# A minibinder on the strands and loops of a DUF1795 protein

The surface covered by this binder lay near the N-terminus of its target, a DUF1795 domain-containing protein from a Nitrososphaerota archaeon. Strands and their connecting loops formed a patch of aromatic and aliphatic side chains, mixed with charged ones.

Target sequence: MTEKFSAYGFQVEIPEDWRIEFNAKNSRQRGDVAFHSPKNNVFFVSWGKLEDAQRRFRNLEEHRDETIKRFRSDPNMKSVEIVRSTRKNLSTHEGLVSRVVARRRPGFMRRLESSHEVWSVHLYCPPTARYYVVYWHVSVGDEFPDFEDRFMSIARTLACHPQPL

The starting design, a minibinder of 91 residues: NEEEDFEIFEKLFKEAQKEIFEVLGTDDDDIEPTDEQEKAIKKIVKKFIKKVKKQLPHLSNFRAQVFFAQVLEKSGKNNYLFTKFFQKLIN

Predicted complex (target, then binder):
């Protein structure tokens, strides 16, 4: 069963047993909210000024690439591969849906290479002059058979501005 | 209804916020508190949560957090310590 999170000028439907974490300094212009599942995976919604994104990036793909750059810069990361990149209409806007697979090097205490899956949406909302980055990271040991569907079932509920058609 | 519930929540929030600012001696709660100030603020936030649960017994923890985010946005003031302890203590 889901509940509606409605604040900062956007809405999203989140499973009711998830924990909300938000920053006291969030505003309509920029901020982030983390939704913690009972298994402690985290679904993030992040937003900022559209002009800031447009100054830095030519398109959604460049913005997505900057978002995943953090994974590529981790010295423990063996590889980071974008395995799916698809434009879809989300929240009445065209968004970039990405699936990223990252492989971590074996460590001293961990002898096996591990694999991580990250799903993300990047979208621009001109009517509110904001961009959104939504993502969910699943760590080692989790099953992934339904992860695409679970991510998209939440991400599709994002309303970047609740205005009637 | 939800509008009436929000008004009650907002009134309780403002009362707690005022008490927190009095403990800190400033309208900015993004400072590092002393141990004594921290204890006092935790008590204020606990009292706020008790009042919310008493006056709005039908309000889920999820909905209370949504209302908190909405009031926080309207506040226009820094409420870092209030937010920190609210999120810790509501769960």
């Amino acid at each position: 069963m889901t509940e509606k999170f409605s604040a900062y000028g956007f809405q999203v439907e989140i499973p009711e047993d998830w924990r909300i974490e938000f920053n006291a300094k969030n505003s309509r212009q920029r901020g982030d909210v983390a939704f913690h599942s009972p298994k402690n995976n985290v679904f993030f919604v992040s937003w900022g000024k559209l002009e800031d994104a447009q100054r830095r990036f030519r398109n959604l793909e460049e913005h997505r690439d900057e978002t995943i750059k953090r994974f590529r810069s981790d010295p423990n990361m063996k590889s980071v591969e974008i395995v799916r990149s698809t434009r879809k209409n989300l929240s009445t806007h065209e968004g970039l849906v990405s699936r990223v697979v990252a492989r971590r090097r074996p460590g001293f205490m961990r002898r096996l290479e591990s694999s991580h899956e990250v799903w993300s949406v990047h979208l621009y909302c001109p009517p509110t002059a904001r961009y959104y980055v939504v993502y969910w990271h699943v760590s080692v040991g989790d099953e992934f058979p339904d992860f695409e569907d679970r991510f998209m079932s939440i991400a599709r509920t994002l309303a970047c501005h609740p205005q009637p058609l | 209804n939800e509008e009436e519930d929000f008004e009650i929540f907002e009134k309780l929030f403002k009362e707690a916020q005022k008490e927190i600012f009095e403990v800190l001696g400033t309208d900015d709660d993004d400072i590092e508190p002393t141990d004594e100030q921290e204890k006092a603020i935790k008590k204020i936030v606990k009292k706020f949560i008790k009042k919310v649960k008493k006056q709005l017994p039908h309000l889920s923890n999820f909905r209370a957090q949504v209302f908190f985010a909405q009031v926080l946005e309207k506040s226009g003031k820094n409420n870092y310590l209030f937010t920190k302890f609210f999120q810790k203590l509501i769960n």

The binder's third helix lay across target residues Phe5, Tyr8, Ile14, Ile20 and Phe22, while its fourth helix met Phe22 and Ala24. Each candidate was made from the best design so far, called the baseline, and compared with it. All structures and binding effects here were computed, and would need experiments to confirm them.

## The middle of helix 3 and a site on helix 2

Following A69I, the binder was predicted to hold the target more tightly. Ala69, on helix 3, had sat against the target's Phe5, Tyr8 and Phe22. Isoleucine kept those partners and also reached Ala7, although binder Leu72 lost its contacts with target Phe22 and Ala24. The larger, branched side chain probably filled the space among the aromatic rings better than a methyl group could. A69I became the baseline.

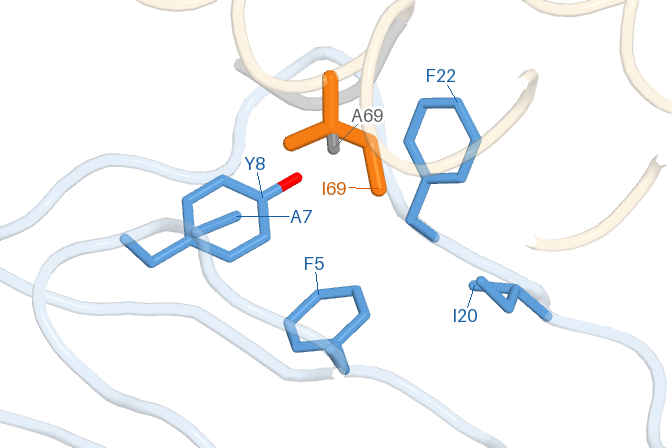
A69I, with the old side chain in gray, the new one in orange, and target Phe5, Ala7, Tyr8, Ile20 and Phe22 in blue. Each close-up shows one of several predicted models, with close polar atoms joined by dashes; a bond that most other predictions lack is treated as absent in the text.

A40K left the design about as good a binder in the prediction. Position 40 lay on helix 2, where neither alanine nor lysine made lasting contact with the target, so the added charge presumably had nothing to act on. The mutation was not kept.

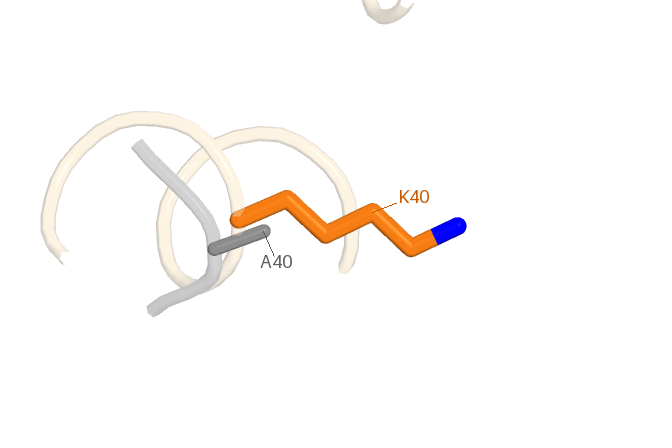
A40K, with no target residue near enough to be drawn.

## Helix 4 beside the Ala24–Lys25 loop

The Y80K candidate showed essentially unchanged computed binding. In the baseline, Tyr80 on helix 4 rested against Ala24 and Lys25 in a target loop, whereas lysine only grazed Ala24. A hydrogen bond from binder Gln65 to the backbone of target Ile20 also disappeared. Neither loss seemed to cost much, and the baseline stood.

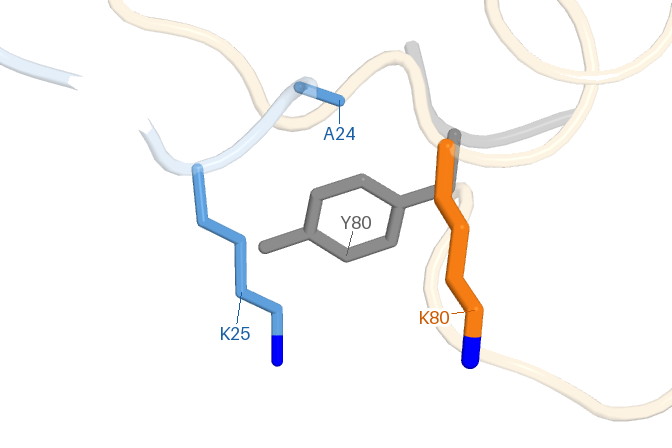
Y80K beside target Ala24 and Lys25.

The modelled effect of Y80F on binding was neutral. Phenylalanine, which is tyrosine without the hydroxyl, stayed against target Ala24 but gave up Lys25. This suggested that the hydroxyl added little, though removing it brought no advantage and Tyr80 stayed.

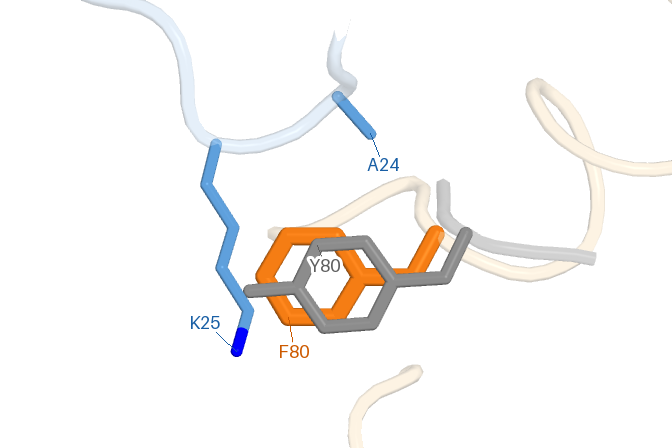
Y80F with target residues Ala24 and Lys25.

## The two ends of helix 3

With E73F, the binder was expected to bind less tightly. Glu73 had leaned on target Tyr8, hydrogen-bonded to its backbone and formed a salt bridge with Arg28. Phenylalanine touched Tyr8, Ser27 and Arg28 but could make neither polar interaction. Either the lost bonds or a bulky ring in a partly polar site might have been responsible, and this candidate alone could not separate the two. It was dropped.

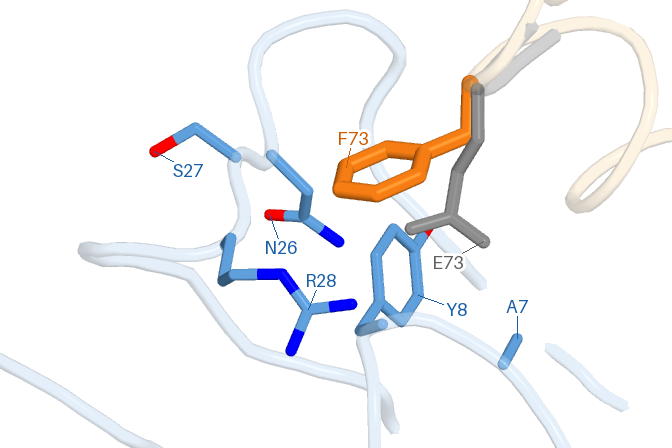
E73F among target Ala7, Tyr8, Asn26, Ser27 and Arg28.

F62R made for a weaker predicted binder. At the other end of helix 3, Phe62 had nestled against the target's Glu3, Phe5, Ile14 and Ile20. Arginine lost Phe5, reached Glu16 and hydrogen-bonded to the backbone of Ile14 and Pro15, while binder Gln70 lost its bond to the backbone of target Ser6. The new polar contacts apparently did not repay the cost of putting a charge where a ring had covered hydrophobic surface. Phe62 was retained.

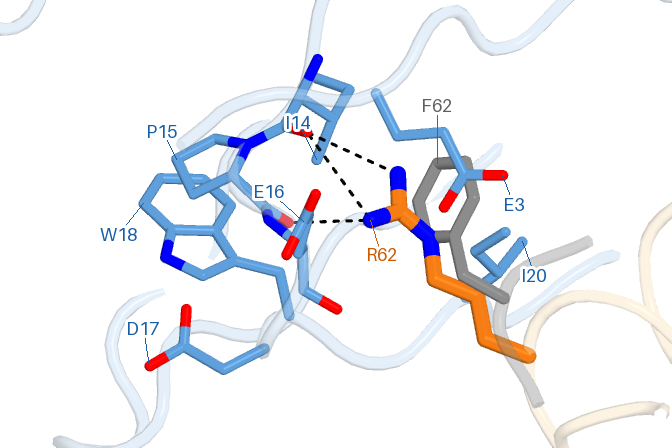
F62R with nearby target residues, including Glu3, Ile14, Pro15, Glu16 and Ile20.

The E73L candidate showed about the same predicted binding as the baseline. Leucine still lay against target Tyr8, but the backbone hydrogen bond and the Arg28 salt bridge were gone, as was the bond between binder Gln65 and target Ile20. Glutamate's polar interactions therefore looked replaceable, which made the size or shape of the ring the likelier problem in E73F. The baseline kept Glu73.

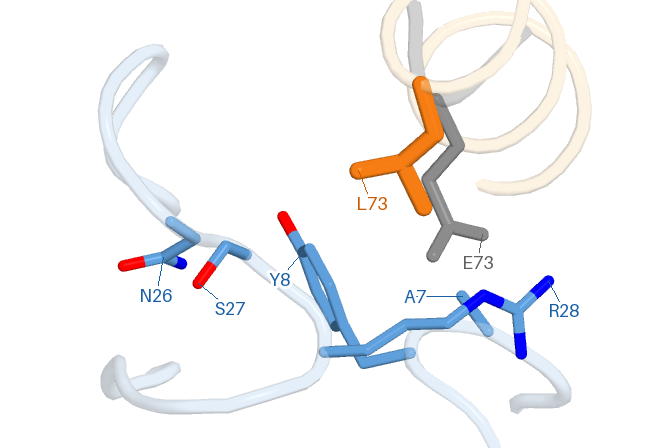
E73L among target Ala7, Tyr8, Asn26, Ser27 and Arg28.

## Polar side chains on helices 3 and 4 and at the C-terminus

Y80Q was computed to be neutral for binding. Where the binder's tyrosine had covered both Ala24 and Lys25 of the target, glutamine met only Lys25. A flexible polar side chain seemed to serve as well as an aromatic one, and the baseline did not change.

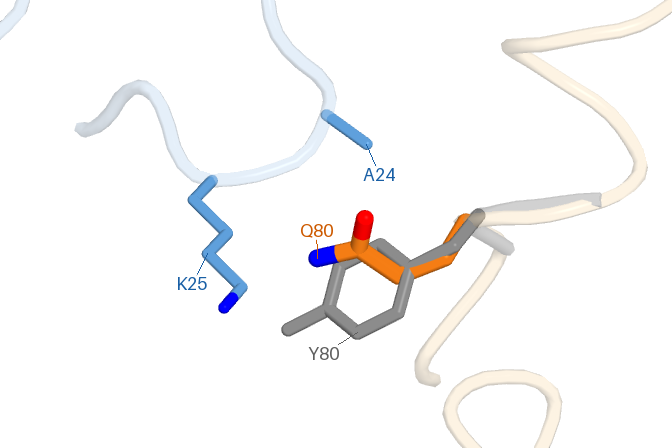
Y80Q next to target Ala24 and Lys25.

Following Y80L, the binder was predicted to bind about as tightly as the baseline. Leucine, like glutamine, kept target Lys25 and let go of Ala24. Since polar and nonpolar replacements fared alike, the site was probably too exposed to reward hydrophobicity. This mutation was also set aside.

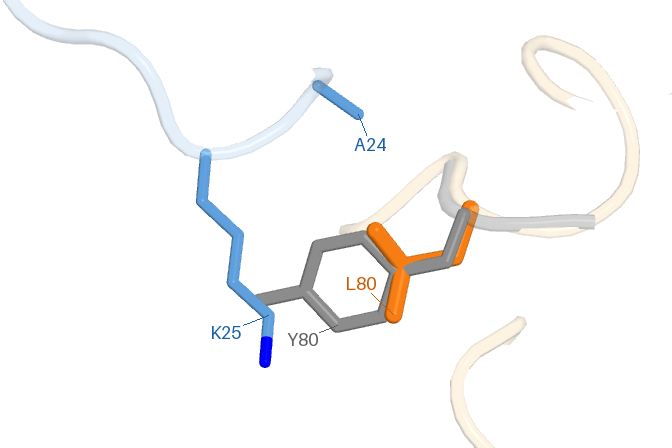
Y80L alongside target Ala24 and Lys25.

Q70N left an equally good binder in the model. Gln70, on helix 3, had hydrogen-bonded to the backbone of target Ser6, and asparagine made the same bond with a side chain one carbon shorter. Preserving the amide plausibly explained the tie, and Gln70 remained.

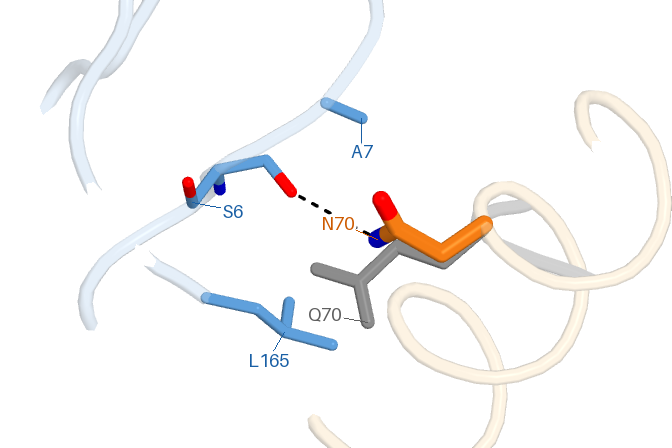
Q70N with target Ser6, Ala7 and Leu165.

The N91W candidate showed no real change in computed binding. The binder's last residue lay against target Arg19 as either asparagine or tryptophan. An indole ring can stack favorably on arginine, but here it found no additional partner, and a chain end may have been too mobile to benefit. Asn91 stayed.

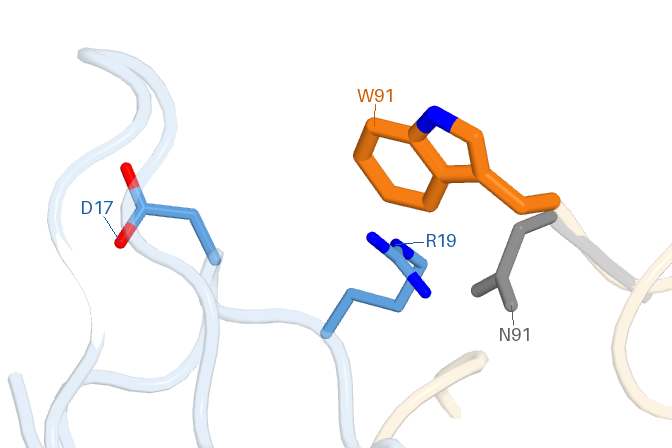
N91W near target Asp17 and Arg19.

The predicted effect of Q65S on binding was favorable. Gln65, on helix 3, had both touched target Ile20 and hydrogen-bonded to its backbone. Serine kept the touch without the bond, so the contacts alone did not explain the gain. One possibility was that a short side chain fitted more easily between helix and strand, with less flexibility to give up on binding. Q65S was carried forward, making A69I+Q65S the baseline.

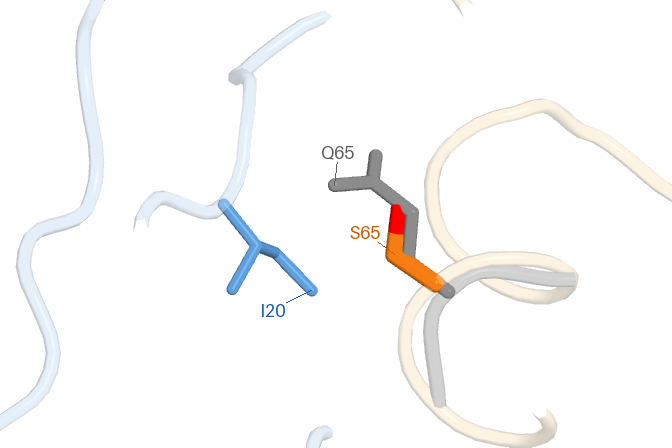
Q65S beside target Ile20.

## Around the target's Lys25, Ile20 and Phe5

When Y80K was made on this new baseline, the binder was again expected to bind about as tightly as before. Lysine once more traded tyrosine's contacts with target Ala24 and Lys25 for a faint brush with Ala24. The tolerance of position 80 thus held with either residue at binder position 65, and Tyr80 was kept.

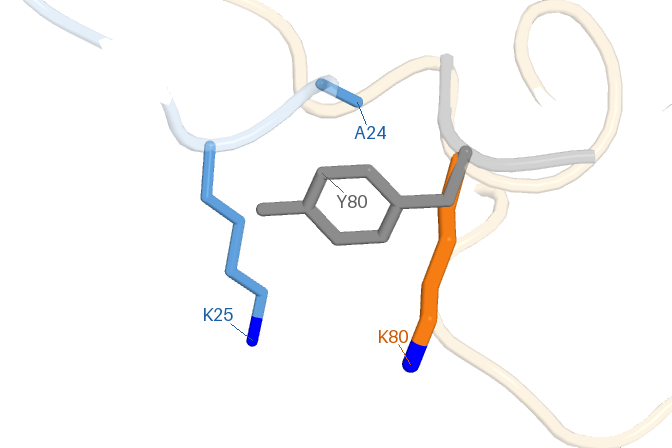
Y80K shown with target Ala24 and Lys25.

F62V left the design a weaker binder by prediction. In this baseline, Phe62 contacted target Glu3, Phe5, Ile14, Ile20 and Phe35. Valine met only Glu3 and Glu16, and binder Tyr80 also came away from target Ala24 and Lys25. Valine is hydrophobic, but it was apparently too short to reach the nonpolar cluster. Together with F62R, this suggested that the site needed both size and nonpolar character. The mutation was rejected.

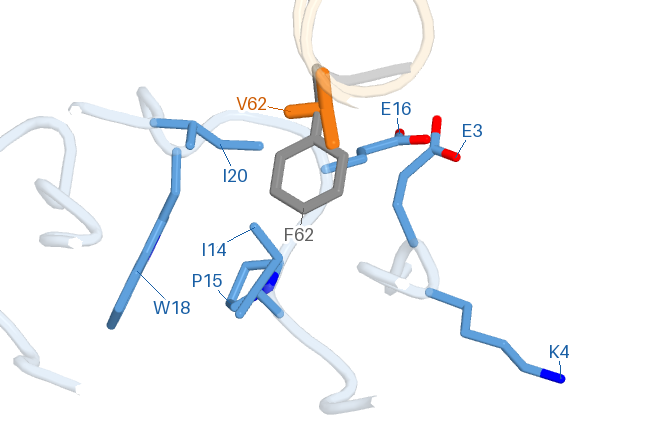
F62V with surrounding target residues, including Glu3, Ile14, Glu16 and Ile20.

The D30V candidate showed unchanged binding in the model. Asp30, in a binder loop, had formed a salt bridge with target Lys25 in the starting design, but it had no persistent contact in the current baseline, and neither did valine. There was seemingly little to lose or gain, so the baseline stood.

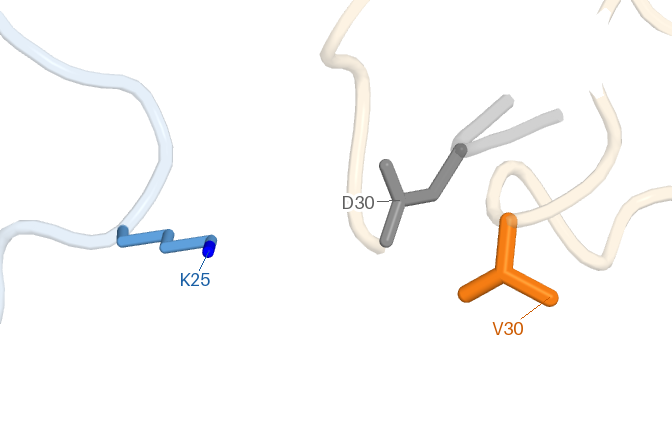
D30V with target Lys25.

S65G came out neutral for predicted binding. Ser65 had rested against target Ile20, which glycine hardly reached. That the side chain could be removed altogether fitted the idea that Q65S had helped by shedding bulk, with little owed to serine's hydroxyl. Ser65 remained in place.

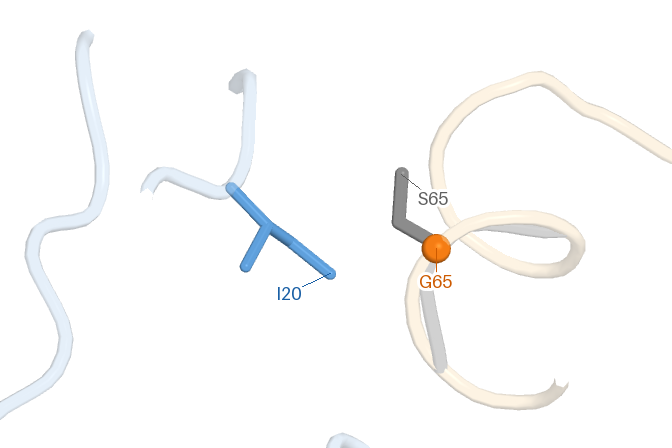
S65G next to target Ile20.

Following V66W, the binder was predicted to hold the target less tightly. Val66, on helix 3, had sat against target Phe5. Tryptophan kept that contact, touched Ser6 and hydrogen-bonded to its backbone, and salt bridges appeared from binder Asp30 and Arg63 to target Lys25 and Glu3, respectively. However, binder Phe62 lost target Phe35, Ile69 lost Ala7, and Gln70 lost its bond to Ser6. The large ring probably unseated its neighbors along the helix, at a cost the new contacts did not cover. Val66 was kept.

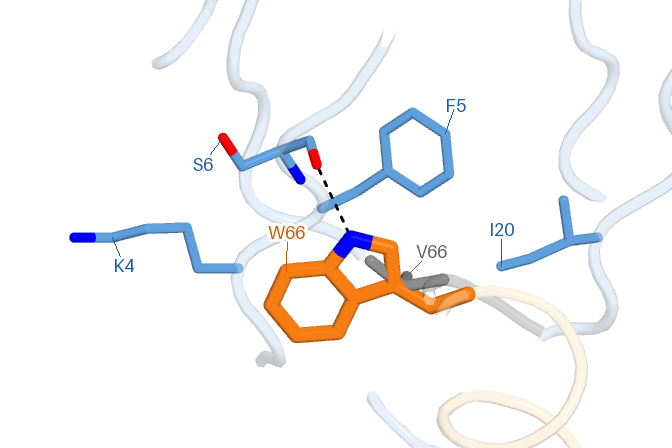
V66W among target Lys4, Phe5, Ser6 and Ile20.

## The interface as a whole

The best design was A69I+Q65S, which had a confidently modelled interface and was predicted to bind better than the starting design.

Final sequence: NEEEDFEIFEKLFKEAQKEIFEVLGTDDDDIEPTDEQEKAIKKIVKKFIKKVKKQLPHLSNFRASVFFIQVLEKSGKNNYLFTKFFQKLIN

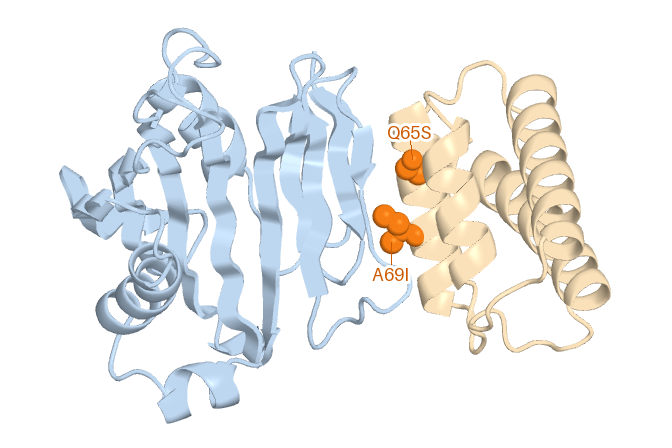
The final complex, with the target in pale blue, the binder in pale orange and the side chains changed by A69I+Q65S as orange spheres.

The predictions favored a helix fitted closely to the target's hydrophobic patch. Binder position 62 did best with a large nonpolar ring reaching target Phe5, Ile14, Ile20 and Phe35. Position 69 preferred isoleucine to alanine among target Phe5, Ala7, Tyr8 and Phe22. Between them, compact side chains were favored: serine or glycine at 65, facing target Ile20, and valine over tryptophan at 66, facing Phe5.

Around that core, the predictions allowed more freedom. Either amide served at binder position 70, and glutamate or leucine at 73, while positions 30, 40, 80 and 91 were indifferent to the replacements tried. Binder Phe68, Leu72, Thr83 and Gln87 surrounded target Phe22 in the final model, but they were never mutated, so their importance remained untested.

The changes to avoid, by these predictions, were a charged or short side chain at 62 and a bulky aromatic at 66 or 73. Extra hydrogen bonds and salt bridges did not appear to compensate when the hydrophobic fit of helix 3 was disturbed.